# Fitting a nanobody to a DUF3224 protein

How do you grip a surface of strands and loops where greasy side chains lie among polar ones? Covering hydrocarbon usually pays, but every polar group taken away from water needs a new partner. That is the problem facing our nanobody on a DUF3224 family protein from Deinococcus.

Here is the target: MSAVASGTFAVTFRPPGDLPAVVPGIQELAFDKLWTGDLSGHSQGHMLAYAQTAYVALEVFTGTLAGRTGQFAFAHLGDQAQGQQRLLYRIVEGSGQGDLSGICGELSLSITDQEHRYAVHYTL

And here is the starting nanobody, numbered sequentially: QVQLVESGGGLVQAGGSLRLSCAASGNISSMRIMGWYRQTPGSQRELVATINADGSWDAGNTNYVDSVKGRFTISGDNAKNTVYLQMSSLKPEDTAVYYCNLIQISFLGGGASNYWGQGTQVTVSS

Structure prediction before any mutation:
Amino acid sequence: MSAVASGTFAVTFRPPGDLPAVVPGIQELAFDKLWTGDLSGHSQGHMLAYAQTAYVALEVFTGTLAGRTGQFAFAHLGDQAQGQQRLLYRIVEGSGQGDLSGICGELSLSITDQEHRYAVHYTL
Amino acid sequence: QVQLVESGGGLVQAGGSLRLSCAASGNISSMRIMGWYRQTPGSQRELVATINADGSWDAGNTNYVDSVKGRFTISGDNAKNTVYLQMSSLKPEDTAVYYCNLIQISFLGGGASNYWGQGTQVTVSS
């Protein structure tokens, strides 16, 4: 059963409390997201960024997806090289809980000005 | 490519007030965190206060270390790319070099950049 969930999220980043960074050149940030649309809820996560070039993150979403309530995790890898941007933004297989148990899929993200639009292609 | 300029430090008696300013110039992204850290000799920099912006400054997106809550207020001015730290009821233990910090976040660009100011001395005499 394949479907697409669409909507937007708002993200707020929290700075690290301790400085200097554990590894020079890597910026650590926590973040929170408020999800609106077919995903409705909140997520929390951590990002490790190397300058403006690459990042990884893990985040946990809690809320509803098209009327199903539960929790699951996303994993991210984003980078850019030679003007090409690439983003892997995937549901962590096996992380689903509640009515979202068994969820798998990938998120695509489009940012225009101040809006973060998502489309999650998922299976249950 | 980004510069931060602090001002407003100085000598003040305990119980007094100071207002620090940090002006940011250069390529400033819409998604950013600005804030103040402080440091005494022989110690690591300590977070004092932050303000988070998603296109504009909003006082509801602030964070403070417990020791300054109720005494310090962080605020921003988007038109000037400037943040302020209003420090009231100053104590001798607030004596430190105060550093402005800017973190810019580029979500689809895959990164974040961190910038520091030169620091401004605050000295609180008893």

The structures and binding effects we will see are model predictions, and experiments might show otherwise. Each mutant is built on the baseline, the best design so far, and its substitutions are kept only if it does better. At the outset, the nanobody has no reliable placement on the target.

## N52L, I103W and G110H

All told, the mutant with N52L in CDR2 and I103W and G110H in CDR3 is predicted to bind more weakly. All three add bulk, but with the pose uncertain before and after, contacts cannot tell us why.

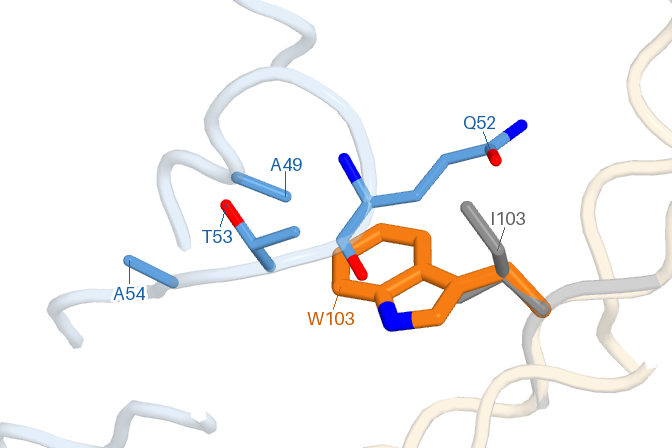
I103W near target Ala49, Gln52, Thr53 and Ala54, with the old binder overlaid on the new pose; the old side chain is gray, the new one orange and target residues blue. In every panel, a dashed line is a polar contact in that particular model; the text follows the consensus of the predictions, so the two can differ.

## N114S

The model says N114S, in CDR3, strengthens the interface. We now have a credible pose, with Ser114 hydrogen bonding to target Gln27. Perhaps the short hydroxyl meets that amide more easily than asparagine could. This is our new baseline.

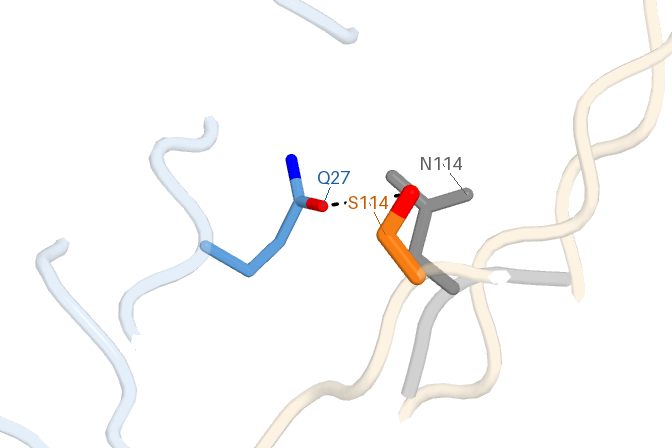
N114S beside target Gln27.

## I33L, T50Y and L108M

Against the target, I33L, T50Y and L108M make for a far better predicted binder. In CDR1, Leu33 keeps isoleucine's contacts with target Phe13 and Pro15. In CDR2, threonine reached only Pro15, while Tyr50 also covers target Arg14, and an aromatic face suits both proline and arginine. In CDR3, Met108 keeps target Ile111, adds target Leu109 and makes a backbone hydrogen bond to target Gln85. We cannot divide the credit, and all three join the baseline.

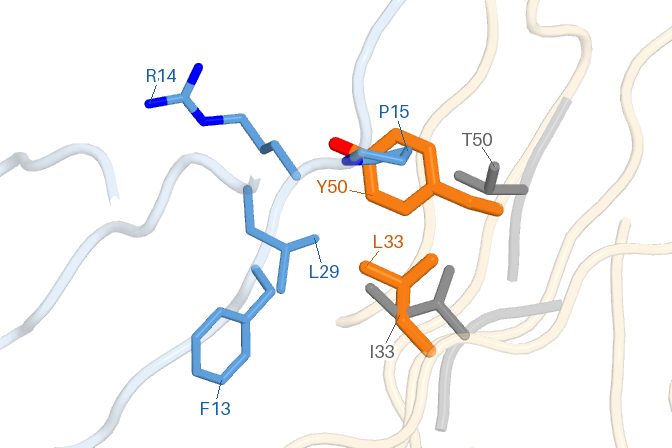
I33L and T50Y with target Phe13, Arg14, Pro15 and Leu29.

## Y50T, F107A and M108F

With Y50T, F107A and M108F, predicted affinity falls below the baseline. Thr50 gives up target Arg14, and Ala107 only grazes target Ile111, where phenylalanine had packed. Phe108 keeps the backbone bond and extends to target Leu87, apparently without making up for the losses.

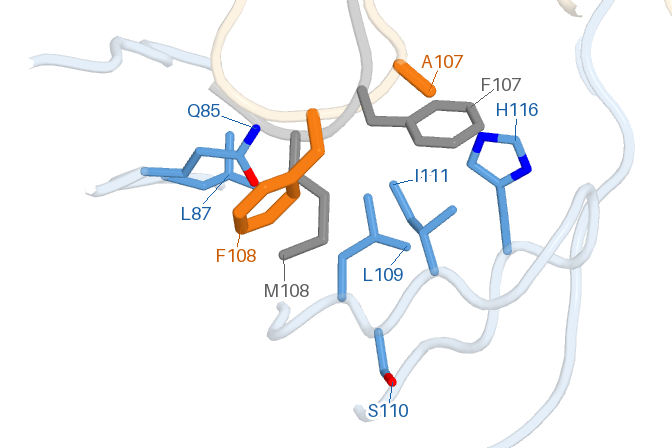
M108F and F107A near target Gln85, Leu87, Leu109, Ile111 and His116.

## S30R and A112E

Try S30R and A112E, and modelled binding drops. Ser30, in CDR1, hardly reached target Gln114, whereas arginine hydrogen bonds to the target backbone from Thr112 to Gln114. Glu112 keeps alanine's contacts with target Gln27 and Ala51. Burying its charge may be costly, and framework Tyr37 and Gln44 lose their hold on the target's Pro16–Leu19 loop.

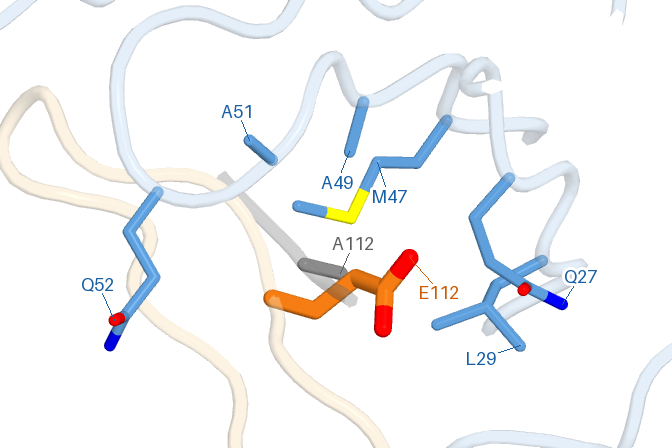
A112E with target Gln27, Leu29, Met47, Ala49, Ala51 and Gln52.

## Y50N and I103L

Overall, the Y50N and I103L mutant is expected to bind far more weakly. Tyr50 had covered target Arg14 and Pro15, and Ile103 target Gln27 and Leu29. Now the pose itself is uncertain, so we cannot trace which substitution does the damage.

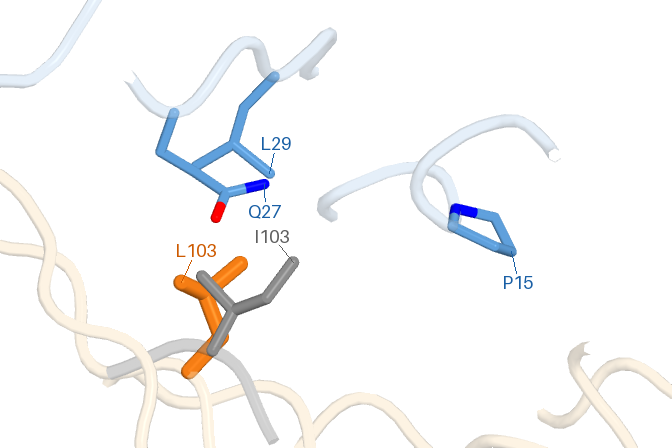
I103L near target Pro15, Gln27 and Leu29.

## N52S and M108L

According to the model, N52S with M108L weakens the interface. Asn52 hydrogen bonded to the backbone of target Phe13, and serine seems too short to do so. Leu108 still packs on target Leu109 and Ile111 and adds Leu87, but loses the backbone bond to Gln85.

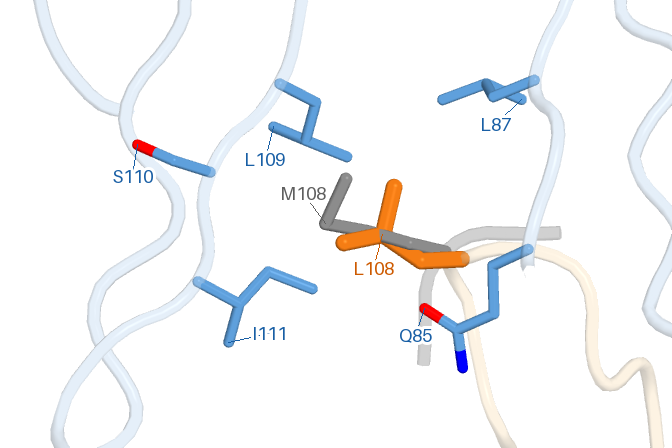
M108L with target Gln85, Leu87, Leu109 and Ile111.

## Y50V and S106L

Y50V and S106L make for a much worse binder in the prediction. Valine, like threonine, reaches target Pro15 but misses Arg14. In CDR3, Leu106 trades serine's hydrogen bond to target Gln52 for packing, probably a poor offer to an amide. Framework contacts with target Pro16 and Leu19 also slip.

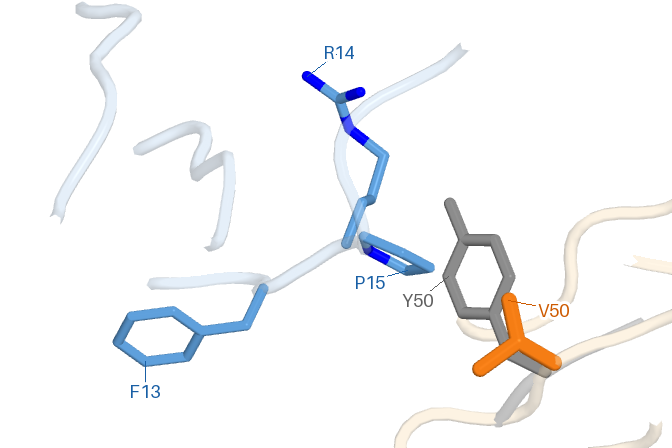
Y50V beside target Phe13, Arg14 and Pro15.

## Y50T and M108R

For Y50T with M108R, computed affinity is far below the baseline. Position 50 again loses target Arg14, and binder Leu33 leaves target Pro15. Arg108 merely brushes target Gln85, Leu109 and Ile111, which methionine had engaged. A charged tip is plausibly unwelcome on that mostly greasy patch.

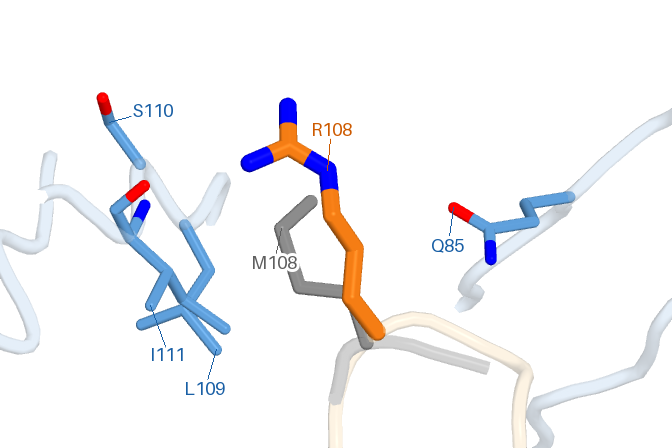
M108R near target Gln85, Leu109 and Ile111.

## N52W

Try N52W, and modelled binding holds about steady. Tryptophan replaces the hydrogen bond to target Phe13's backbone with one to Val11's, and packs on Thr12 and Phe13. Binder Met31, Tyr37 and Gln44 lose contacts, so gains and losses may cancel. We keep Asn52.

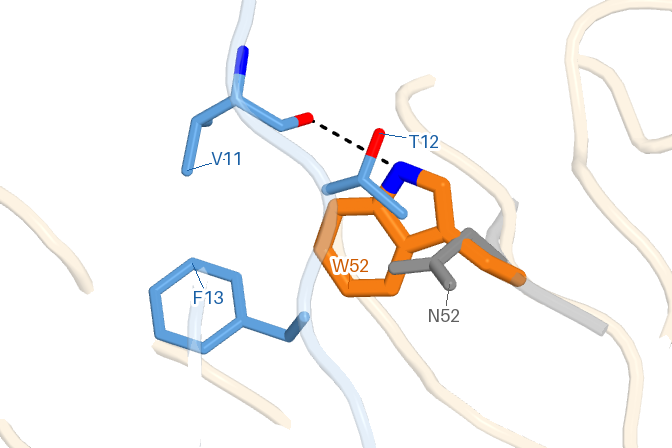
N52W against target Val11, Thr12 and Phe13.

## G111V and S113L

Taken together, G111V and S113L give far weaker predicted binding. Gly111 lay lightly along the target between Ala49 and Tyr55, while Ser113 packed on Ala51 and hydrogen bonded to Gln52. Both replacements simply pack on Gln52, and the backbone bonds from binder Gln104 and Ala112 disappear. The added bulk may push CDR3 out of position.

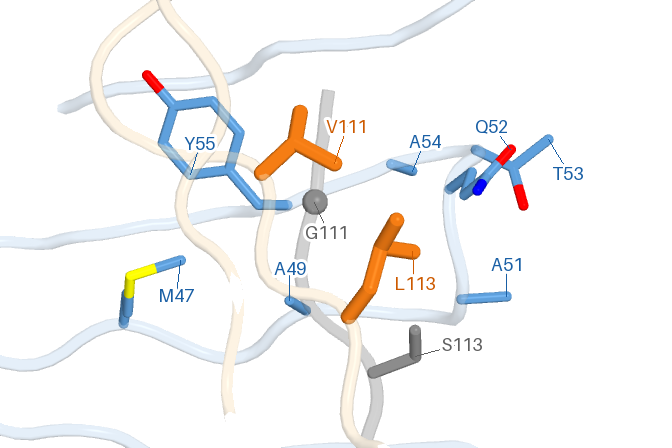
G111V and S113L near target Ala49, Ala51, Gln52, Thr53, Ala54 and Tyr55.

## M31I, N52S and I103L

The model finds that M31I, N52S and I103L weaken the interface. In CDR1, Ile31 keeps target Phe13 and adds His116, but Ser52 again misses the target backbone. Leu103 holds target Leu29 while exchanging Gln27 for Pro16. Any of the three could contribute.

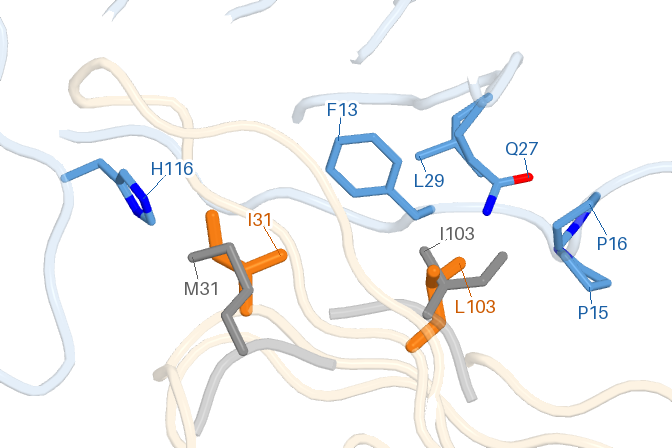
I103L and M31I with target Phe13, Pro16, Gln27, Leu29 and His116.

## S114L

Against this target, S114L makes for a worse predicted binder. Leucine packs on target Gln27 but cannot replace serine's side-chain hydrogen bond, and binder Ile103 loses Gln27 too. Since asparagine also trailed serine, we can infer a preference for something both small and polar.

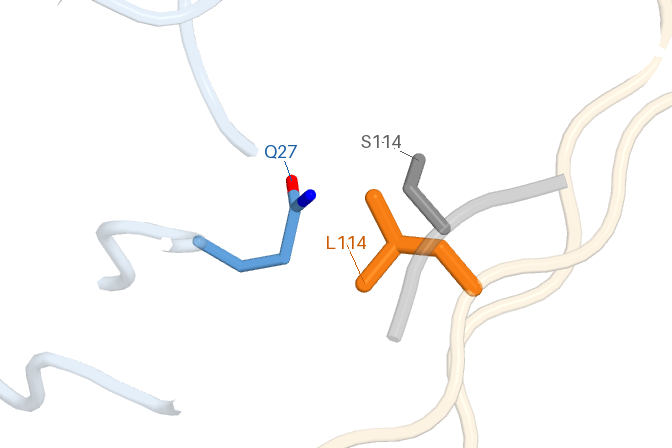
S114L beside target Gln27.

## G109L and S114E

With G109L and S114E, expected affinity falls far below the baseline. Gly109 had backbone hydrogen bonds with target Asp79 and Gln80. Leucine loses them and only skims other residues, perhaps because the loop needs glycine's flexibility. Glu114, though polar, packs on target Gln27 without the hydrogen bond.

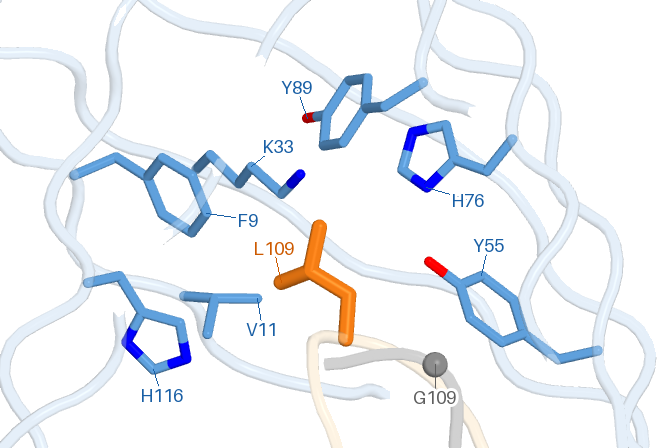
G109L near target Val11, Lys33, Tyr55 and His76, with the old binder overlaid on the new pose.

## I103Q

Try I103Q, and binding drops, per the model. Isoleucine packed on target Gln27 and Leu29, which glutamine only grazes, and binder Ser114 loses its bond to Gln27. This lone substitution suggests that a branched hydrocarbon seats this part of CDR3 better than a flexible amide.

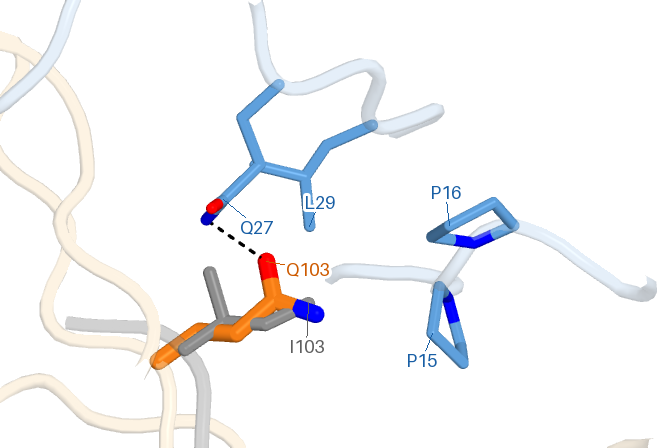
I103Q near target Pro15, Pro16, Gln27 and Leu29.

## N52D and Q104G

All told, the N52D and Q104G mutant is predicted to bind more strongly. Asp52 keeps the hydrogen bond to target Phe13's backbone, and Gly104 keeps its backbone bond to target Gln52. The visible changes lie elsewhere: binder Arg32 engages target Val11 and Phe13 as Met31 lets go, and framework Arg45 packs on target Leu19. Aspartate might help position Arg32, or glycine might relax CDR3. Both substitutions enter the baseline.

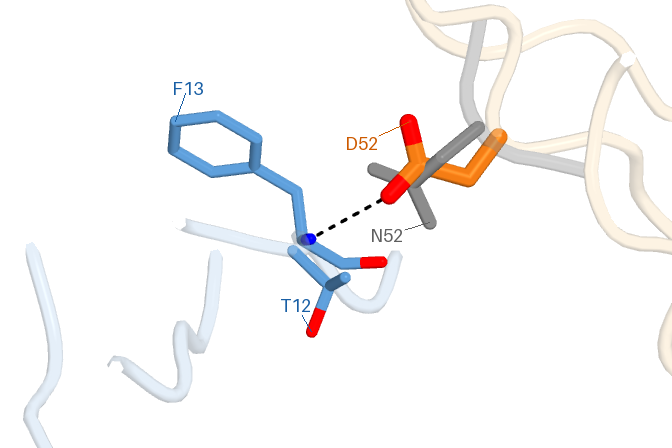
N52D beside target Thr12 and Phe13.

## S30N and G111Y

The model says S30N with G111Y weakens the interface. In this baseline, Ser30 hydrogen bonds to target Gln52, and asparagine loses that bond. Tyr111 goes well beyond glycine's light touch, packing along target Gln52–Tyr55 and Gly78–Gln80 and hydrogen bonding to Asp79's backbone. Yet binder Gly110 loses its backbone bond with target Ala54, so the extra contact may come at the expense of loop fit.

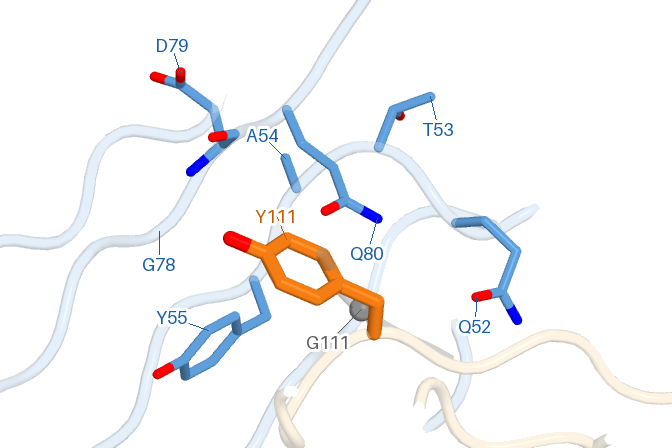
G111Y with target Gln52, Thr53, Ala54, Tyr55, Gly78, Asp79 and Gln80.

## What this target wants

The best design carries I33L, T50Y, N52D, Q104G, L108M and N114S: QVQLVESGGGLVQAGGSLRLSCAASGNISSMRLMGWYRQTPGSQRELVAYIDADGSWDAGNTNYVDSVKGRFTISGDNAKNTVYLQMSSLKPEDTAVYYCNLIGISFMGGGASSYWGQGTQVTVSS

It is predicted to bind far better than the start, though the modelled interface is only moderately confident.

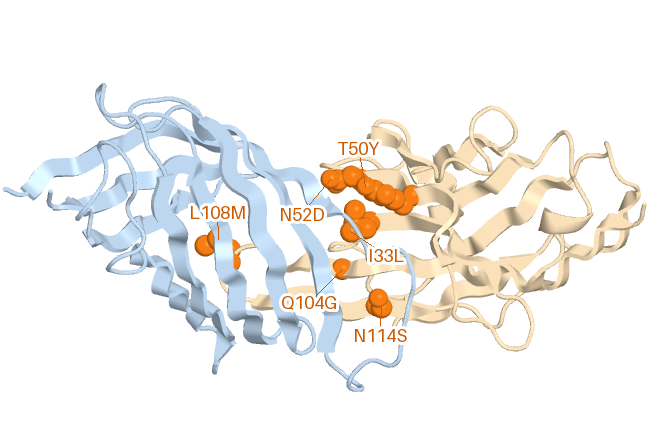
The final complex, target pale blue and binder pale orange, with side chains that differ from the start as orange spheres.

The predictions favor hydrophobic cover around target Phe13, Pro15 and Leu29, supplied by binder Leu33, Ile103, Ile105 and Phe107. They favor tyrosine at 50, reaching target Arg14, and methionine at 108, against target Gln85 and Ile111, although neither was tested alone. Framework Tyr37, Gln44, Arg45, Leu47 and Trp116 hold the target's Pro15–Leu19 loop, while binder Glu46 sits near the like charge of target Asp18, an untested liability.

On the polar side, they favor a side chain at 52 that reaches the target backbone, as aspartate, asparagine and tryptophan do, and serine at 114 for target Gln27. CDR3 fares best with small residues from 109 to 114, apparently letting its backbone meet target Ala51 and Ala54.

What they suggest avoiding is bulk in that stretch, a smaller residue at 50, glutamine at 103, arginine at 108, and trading hydrogen bonds to target Gln27 or Gln52 for mere packing.